# Mutating a nanobody against ribosomal protein uL22

The starting design is a 113-residue nanobody that sits against a mostly helical face of large ribosomal subunit protein uL22 from Parafrankia sp. The structures and binding effects described here all come from computation, so experiments could tell a different story.

Target sequence: MADDLVDGLTRAGLPGAKATARYVHTSPTKARRVVDLVRGRSASEALDILRFAPQAASTDVYKVVASAVANAENNHNLDPATLWIGAAYVDEGPTLKRIRPRAQGRAYRIRKRTSHITVVVESREPVSTGAGARTTRRAR

Starting nanobody: DVQLQASGGGSVQAGGSLRLSCVASQNISGMHFVGWYRQVPGSQRERVALIFPEHITYAGSVEGRFTISRDNAKNSIYLQMNNLKPEDSAVYYCRAFRRNDYWGQGTQVTVSS

A model of the two together, with the target as the first chain:
Amino acid sequence: MADDLVDGLTRAGLPGAKATARYVHTSPTKARRVVDLVRGRSASEALDILRFAPQAASTDVYKVVASAVANAENNHNLDPATLWIGAAYVDEGPTLKRIRPRAQGRAYRIRKRTSHITVVVESREPVSTGAGARTTRRAR
Amino acid sequence: DVQLQASGGGSVQAGGSLRLSCVASQNISGMHFVGWYRQVPGSQRERVALIFPEHITYAGSVEGRFTISRDNAKNSIYLQMNNLKPEDSAVYYCRAFRRNDYWGQGTQVTVSS
Repeated sequence: MADDLVDGLTRAGLPGAKATARYVHTSPTKARRVVDLVRGRSASEALDILRFAPQAASTDVYKVVASAVANAENNHNLDPATLWIGAAYVDEGPTLKRIRPRAQGRAYRIRKRTSHITVVVESREPVSTGAGARTTRRAR
Repeated sequence: DVQLQASGGGSVQAGGSLRLSCVASQNISGMHFVGWYRQVPGSQRERVALIFPEHITYAGSVEGRFTISRDNAKNSIYLQMNNLKPEDSAVYYCRAFRRNDYWGQGTQVTVSS
């Protein structure tokens, strides 16, 4: 209920960012099962899990995680290599209902549940030892 | 282990163009992101452009002038830099990340007035 981010900080007090996909064409139950696989993991592990997960909803959750990572880097200059999934949840979207005529004259309903998927990432690096810290994190 | 080799830097007059290339020693199609950073001596390394699976991001100062691209068949990442300005002068580093963080050695870009 409290905002996922306040002044750019997650509920854990860490710099972070979020992404939400609304009106995703998957049921909330299916989306939650996928979200549960990655909650609390590093963003790197989450993306690997989701890329190879067999569930149809994994593609949708993958895109949301990837977007949250991109938002953290683009909007807050956070190093995407340091990001972890601090929160992940699914809200119910509207249920789409449609009446279809049938050749036999009977109408029937098509119900299609939708979901809103939210992922919050946070940077879990030690507090920087200083602005301009020479602590370049070069590979090698 | 992935080695990244950056090239294409050089000296150019303001308003000119350069194209940077970064060639990886191994397949980089599985990386969570790839891209370019730059660093002016005495400053922290800053993001120039990154490719994520569904997004491309640019620093505000280069948007509209620089274009990042990749060619997975050649294991390469490119940065087309147009309308270069003196403030674009820096060492440009390519980066590729999945679990390990790989950086190129850098290529110098110098833009004179």

Numbering runs sequentially along each chain and follows no antibody scheme. The nanobody's CDR2 lies along the target helix spanning Y62 to N74, with framework residue R47 forming a salt bridge to target E73. CDR1 reaches target S44, L47, D48, R51 and P80. In CDR3, R95 pairs with target D79, while R98 and R99 pair with target D48. Mutations are always in the nanobody, and each design is compared with the current lead, initially this starting sequence.

## F52I

F52, in CDR2, rests against target V69, A70, E73 and P80. With isoleucine there, the design scores far above the start and becomes the current lead.

I52 keeps V69, A70 and E73 but releases P80. The nanobody shifts, bringing its F33 onto target L47 and V69 and its L50 onto P80, although hydrogen bonds from H32 to target S44 and from R47 to target N74 are lost. The smaller side chain probably lets its hydrophobic neighbors settle closer while still covering the helix.

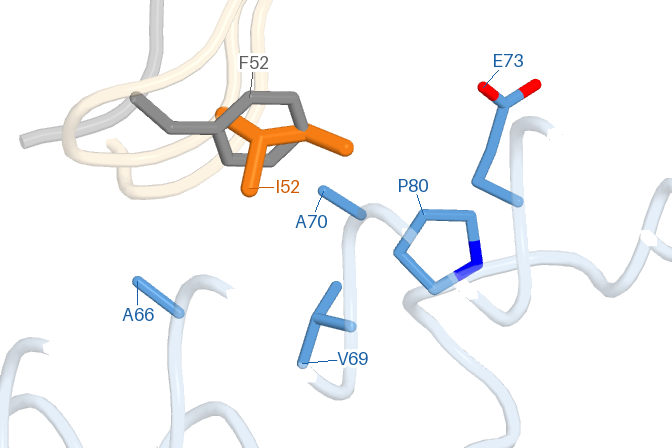
F52I beside target A66, V69, A70, E73 and P80, with the old side chain gray, the new one orange and target residues blue. Throughout, dashed lines are the polar contacts of just the one model drawn; the text follows the consensus of the predictions, so the two can differ.

## F97L

In the current lead, F97 of CDR3 leans on target A81. Leucine is predicted to be tolerated, with no real gain, and is not kept.

L97 touches both P80 and A81, and nanobody H32 trades a hydrogen bond to the backbone of target S44 for one to the backbone of D48. An aromatic ring seems unnecessary at position 97.

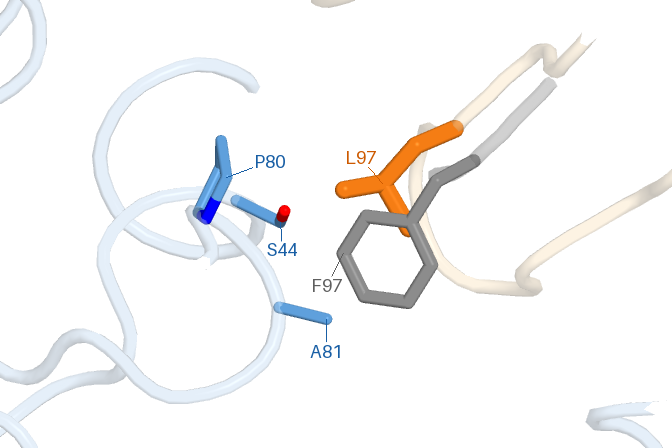
F97L with target S44, P80 and A81.

## R95E+R98S

R95 forms a salt bridge with target D79. R98, also in CDR3, forms one with target D48, hydrogen-bonds through its backbone to S44 and lies near the similarly charged R51. Replacing both is predicted to be severely damaging.

No reliable binding arrangement emerges, so there are no new contacts to inspect. Removing positive charges and putting a glutamate near D79 plausibly suits this acidic surface poorly, but the two effects cannot be separated.

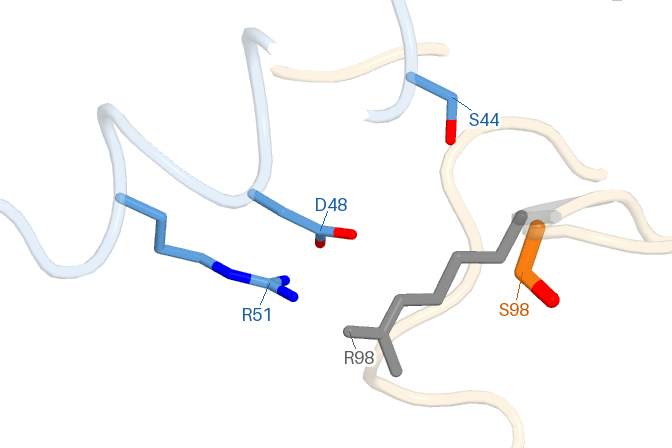
R98S overlaid on the earlier design's pose, near target S44, D48 and R51.

## F33V+T57I

F33 in CDR1 covers target L47, V69 and P80, while T57 in CDR2 hydrogen-bonds to target E73 and touches N74. The double mutant scores far below the current lead.

In a shifted pose, V33 reaches only P80, and nanobody L50 loses that proline. I57 touches E73 and N74 but has no hydroxyl to offer. Reduced hydrophobic coverage and the missing hydrogen bond could each contribute.

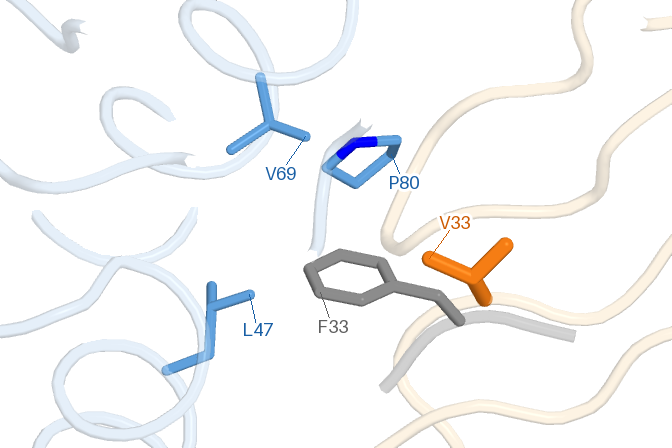
F33V with target L47, V69 and P80.

## F33I

Here F33, the ring spanning target L47, V69 and P80, changes alone. The design scores about level with the current lead, which stays in place.

Like valine, isoleucine retains only P80. The pose moves, and nanobody L50 and P53 lose target P80 and L47, respectively. Since similar losses cost little here, T57I becomes the likelier culprit in the previous design, though valine's smaller size may also matter.

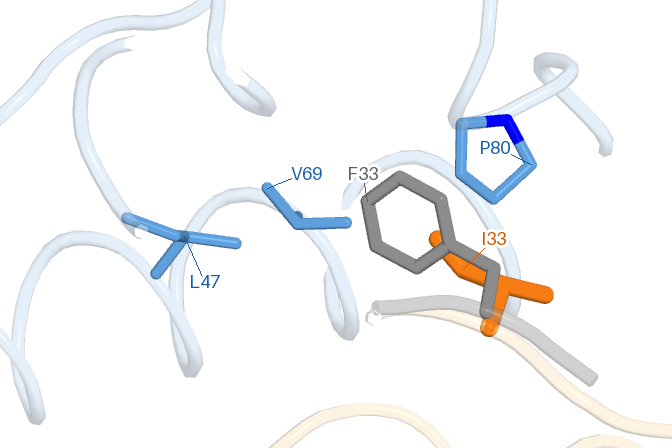
F33I with target L47, V69 and P80.

## H32K+P53F

H32 in CDR1 nestles among target S44, L47 and D48, hydrogen-bonding to the S44 backbone and to D48. P53 in CDR2 contacts target L47 and Y62. Together, the mutations are computed to be highly unfavorable.

The complex cannot be placed with confidence. Phenylalanine may crowd the space or alter a loop shaped by proline, and lysine may fit poorly where histidine sits; neither is tested alone.

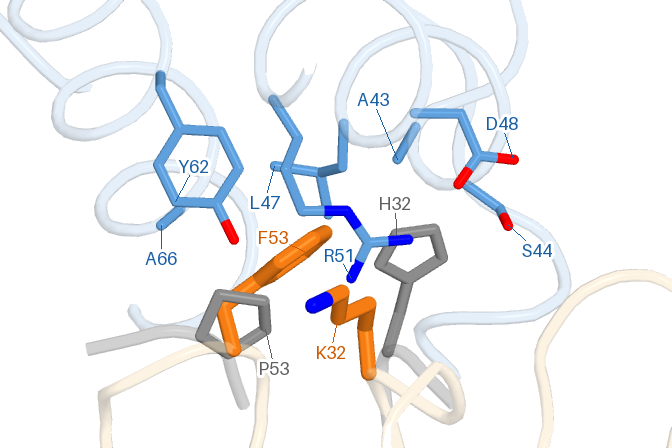
H32K+P53F overlaid on the earlier design's pose, among target A43, S44, L47, D48, R51, Y62 and A66.

## I52A+P53V

These CDR2 neighbors cover target V69, A70 and E73 (I52) and L47 and Y62 (P53). The resulting design scores well below the current lead, a large drop.

The pose shifts and A52 only grazes V69, whereas V53 keeps the proline's partners and adds A66. Alanine is probably too small to cover the helix, although losing proline's rigidity could also hurt.

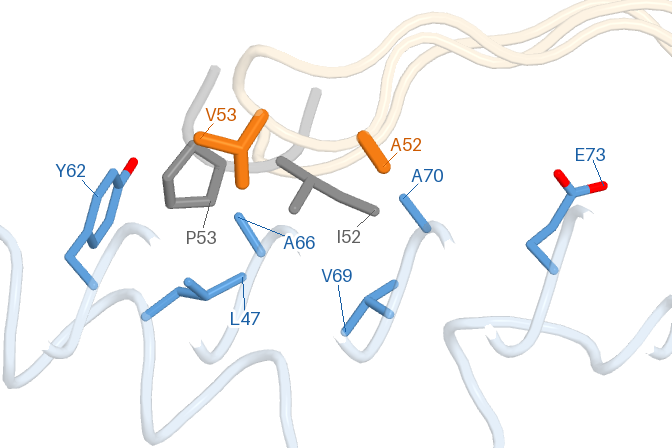
I52A+P53V with target L47, Y62, A66, V69, A70 and E73.

## H32V

This design changes only H32, with its hydrogen bonds to target S44 and D48 and its contact with L47. Valine is predicted to be tolerated, but brings no advantage and is not carried forward.

V32 touches S44 and L47 without hydrogen bonding, and nanobody F33 slips off L47 as the pose adjusts. The histidine's polar contacts appear dispensable when a compact side chain takes its place.

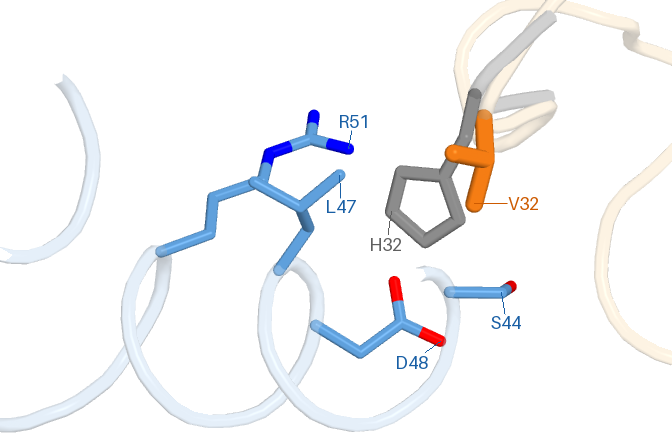
H32V with target S44, L47, D48 and R51.

## E54M+Y58Q

Both CDR2 residues make only glancing contact, E54 with target Y62, K63 and A66, and Y58 with target N74. The pair is predicted to be advantageous, and this design becomes the current lead.

M54 lies against Y62 and K63, Q58 remains peripheral, and nanobody P53 loses target L47. Methionine's flexible, nonpolar chain could suit the tyrosine ring and the hydrocarbon part of the lysine, but the gain belongs to the pair.

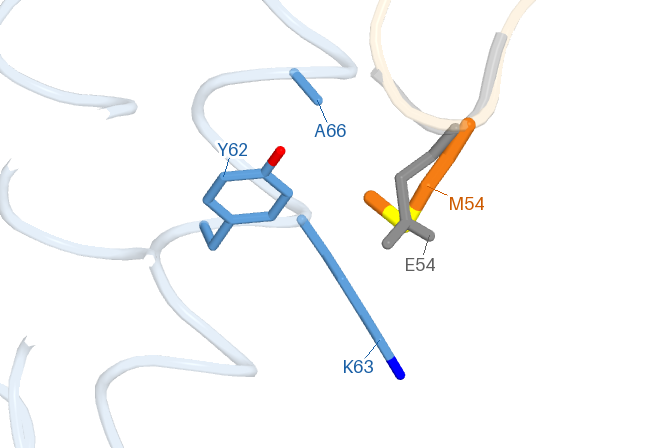
E54M with target Y62, K63 and A66.

## R95M+R99Q

R95 and R99 link CDR3 by salt bridges to target D79 and D48, respectively. Making both neutral is computed to be strongly unfavorable.

The prediction yields no dependable pose. No negative charge is introduced this time, which suggests that losing the arginines is costly even without added repulsion.

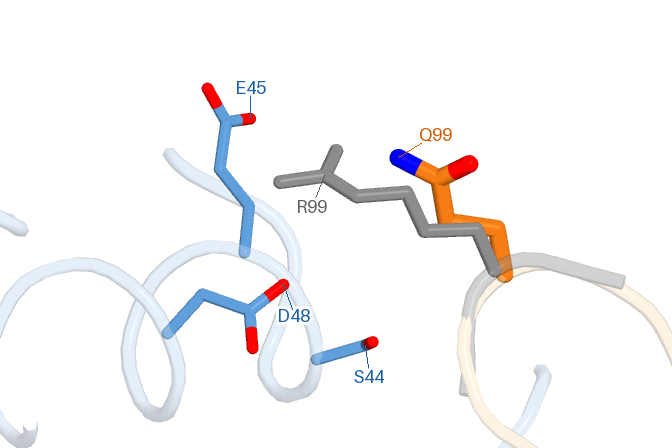
R99Q overlaid on the earlier design's pose, near target S44, E45 and D48.

## R95D+R99Q

The same partners of target D79 and D48 change, now with aspartate at position 95. This design falls far below the current lead in the scoring.

Again its placement is uncertain. Aspartate would be expected to repel D79, though R99Q may share responsibility.

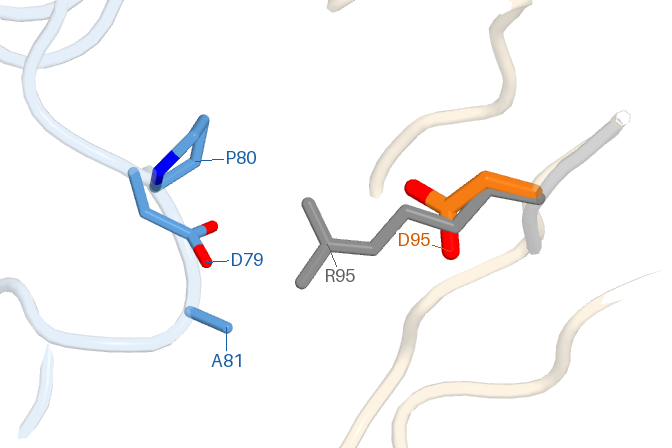
R95D overlaid on the earlier design's pose, near target D79, P80 and A81.

## F33I+R99N

F33 contacts target L47, V69 and P80, and R99 pairs with target D48. The combination is predicted to be tolerated, leaving the current lead unchanged.

I33 holds only P80, N99 hydrogen-bonds to target S44, and nanobody I52 loses target A70. The salt bridge from position 99 seems expendable, which points toward R95 as the important loss in the two preceding designs.

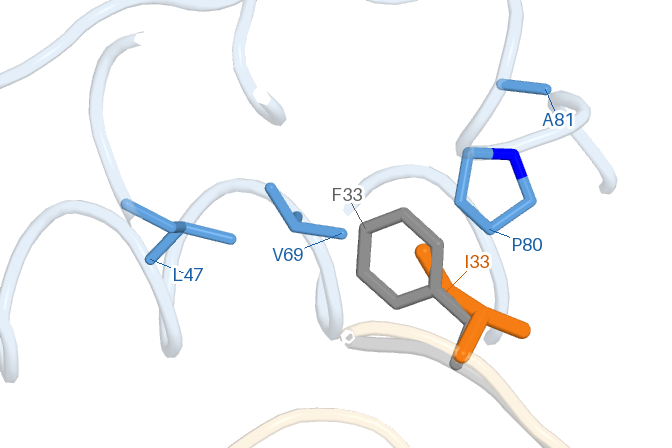
F33I with target L47, V69, P80 and A81.

## T57N+R99K

T57 hydrogen-bonds to target E73 and sits against N74, while R99 has its salt bridge to target D48. The new design scores above the current lead and replaces it.

N57 preserves the threonine's interactions and adds a hydrogen bond to the backbone of target A70. Nanobody R47 also regains its hydrogen bond to N74. K99 merely brushes target S44 and D48, so the richer polar network around N57 is the likelier source of the gain, although it is not isolated.

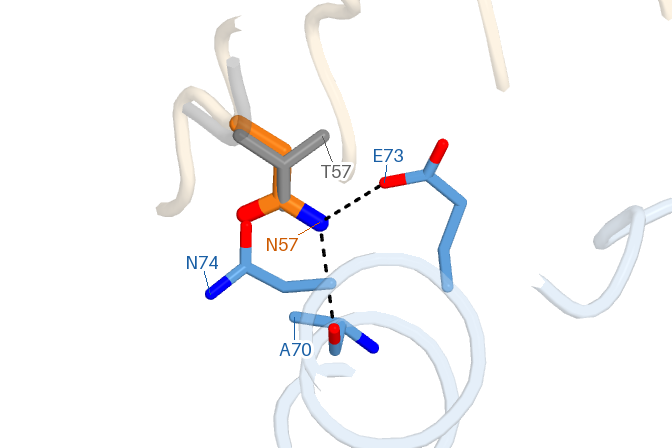
T57N with target A70, E73 and N74.

## G30R

G30, in CDR1, hydrogen-bonds through its backbone to target R51. Arginine is computed to be roughly neutral and is not adopted.

R30 has only faint contact with R51, and the hydrogen bond disappears. That bond apparently contributes little.

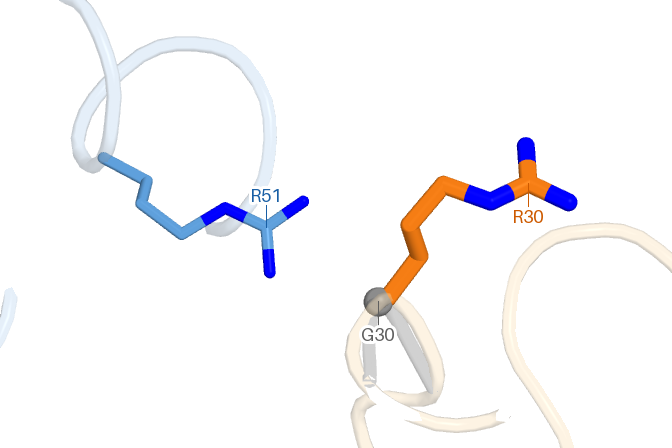
G30R near target R51, with the old binder overlaid on the new pose.

## F33I+F97Y

F33 spans target L47, V69 and P80, and F97 now touches target S44 and A81. Changing both gives a score close to that of the current lead, which is retained.

Y97 keeps the same partners, its hydroxyl bringing no evident benefit. I33 again holds only P80, while nanobody L50 and I52 lose target P80 and V69, respectively. This hydrophobic cluster seems able to absorb some loosening.

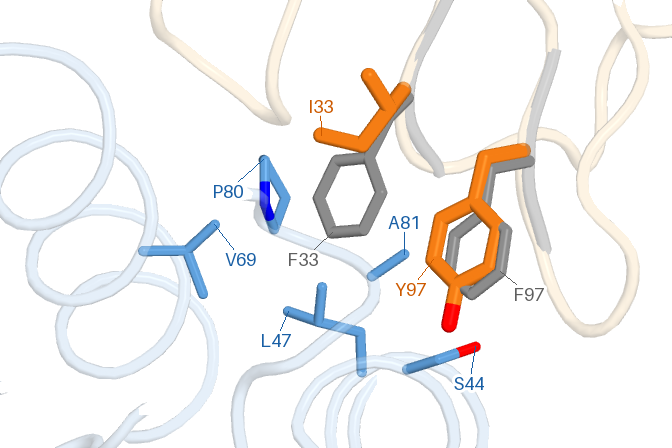
F33I+F97Y with target S44, L47, V69, P80 and A81.

## M54E+F97H

M54 lies on target Y62 and K63, and F97 on target S44 and A81. Restoring glutamate and introducing histidine is predicted to be tolerated, without displacing the current lead.

E54 contacts K63 alone, H97 hydrogen-bonds to S44 while keeping A81, and nanobody P53 recovers target L47. These gains might offset losing methionine, or methionine may matter less than its earlier contacts suggest.

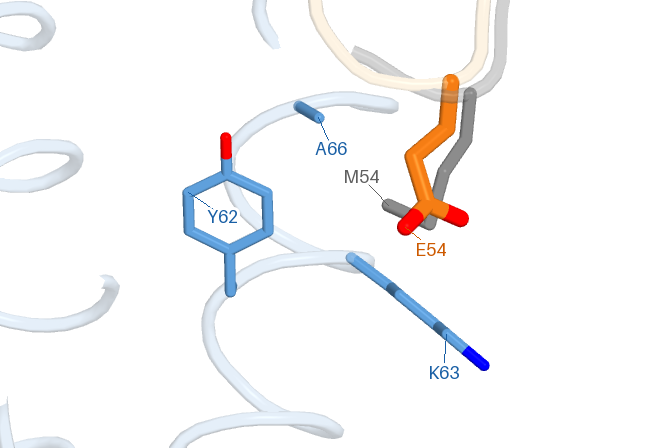
M54E with target Y62, K63 and A66.

## I52L

I52 now rests on target V69 and A70. Its isomer leucine scores about the same, so isoleucine stays.

L52 touches A70 and P80. Nanobody F33 gives up target L47 and V69 but gains A81, L50 loses P80, P53 gains L47, and H32 adds a hydrogen bond to target S44. Either medium-sized aliphatic residue appears to fit, with the neighbors rearranging around it.

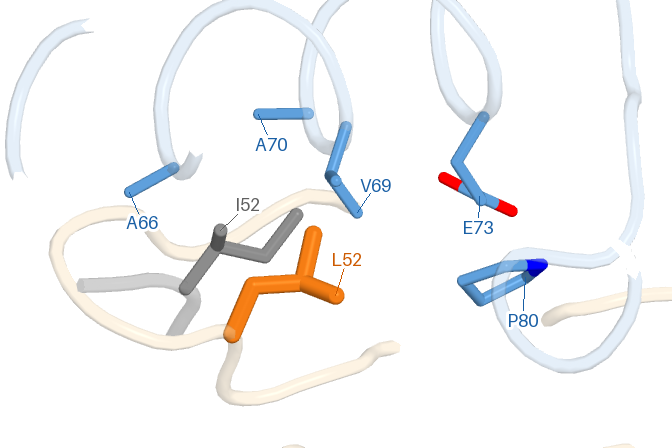
I52L with target A66, V69, A70, E73 and P80.

## G30L+L50F

G30 makes its backbone hydrogen bond to target R51, and L50 in CDR2 sits against target E73 and P80. This pair is predicted to be very damaging.

L30 scarcely reaches R51, and F50 retains only E73. Nanobody R47 loses its hydrogen bond to target N74 and touches N77, while I52 picks up E73. Because G30R loses the same backbone bond at little cost, the bulk of F50 is the stronger suspect, though neither mutation is tested alone.

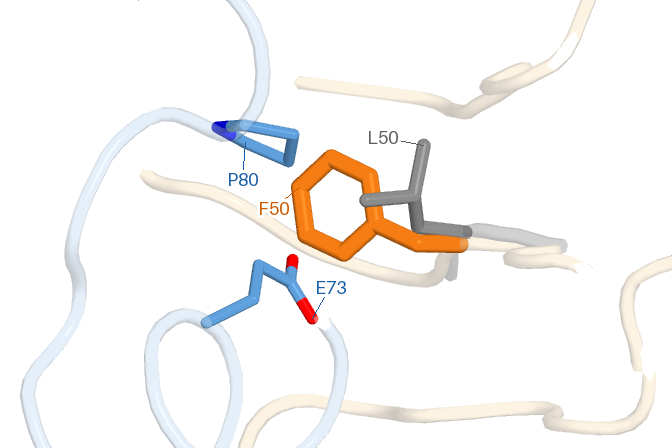
L50F with target E73 and P80.

## The final design and what the target wants

The best design overall carries F52I+E54M+T57N+Y58Q+R99K. It scores far above the start, and its interface is predicted with confidence.

Final nanobody: DVQLQASGGGSVQAGGSLRLSCVASQNISGMHFVGWYRQVPGSQRERVALIIPMHINQAGSVEGRFTISRDNAKNSIYLQMNNLKPEDSAVYYCRAFRKNDYWGQGTQVTVSS

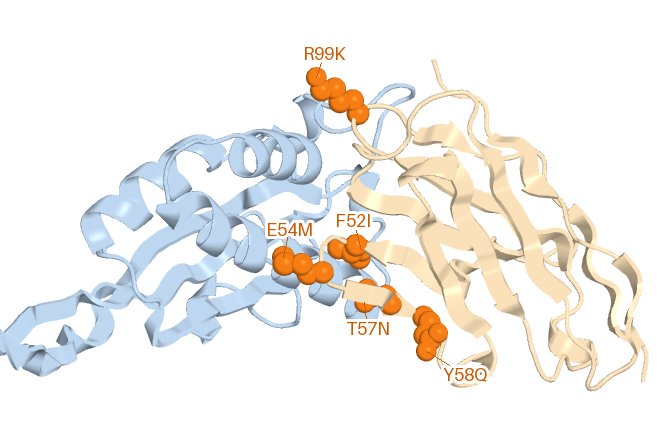
The final complex, with the target pale blue, the nanobody pale orange and side chains that differ from the start as orange spheres.

The predictions favor medium-sized hydrophobic side chains over target V69, A70 and P80. Isoleucine at nanobody position 52 gives the clearest single gain, and leucine can stand in for it. Beside it, they favor keeping L50 and P53, with phenylalanine or isoleucine at 33.

Around target E73 and N74, the modelled preference is for hydrogen-bonding partners, with asparagine at 57 working alongside the unmutated R47. Arginine at 95 opposite target D79 looks worth preserving, as does R98 opposite D48, although neither is mutated alone. Positions 30, 32, 54, 97 and 99 each accept some substitution.

The changes to avoid, all inferred from paired mutations, are neutral or acidic residues at 95, alanine at 52, bulky rings at 50 or 53, and a nonpolar residue at 57.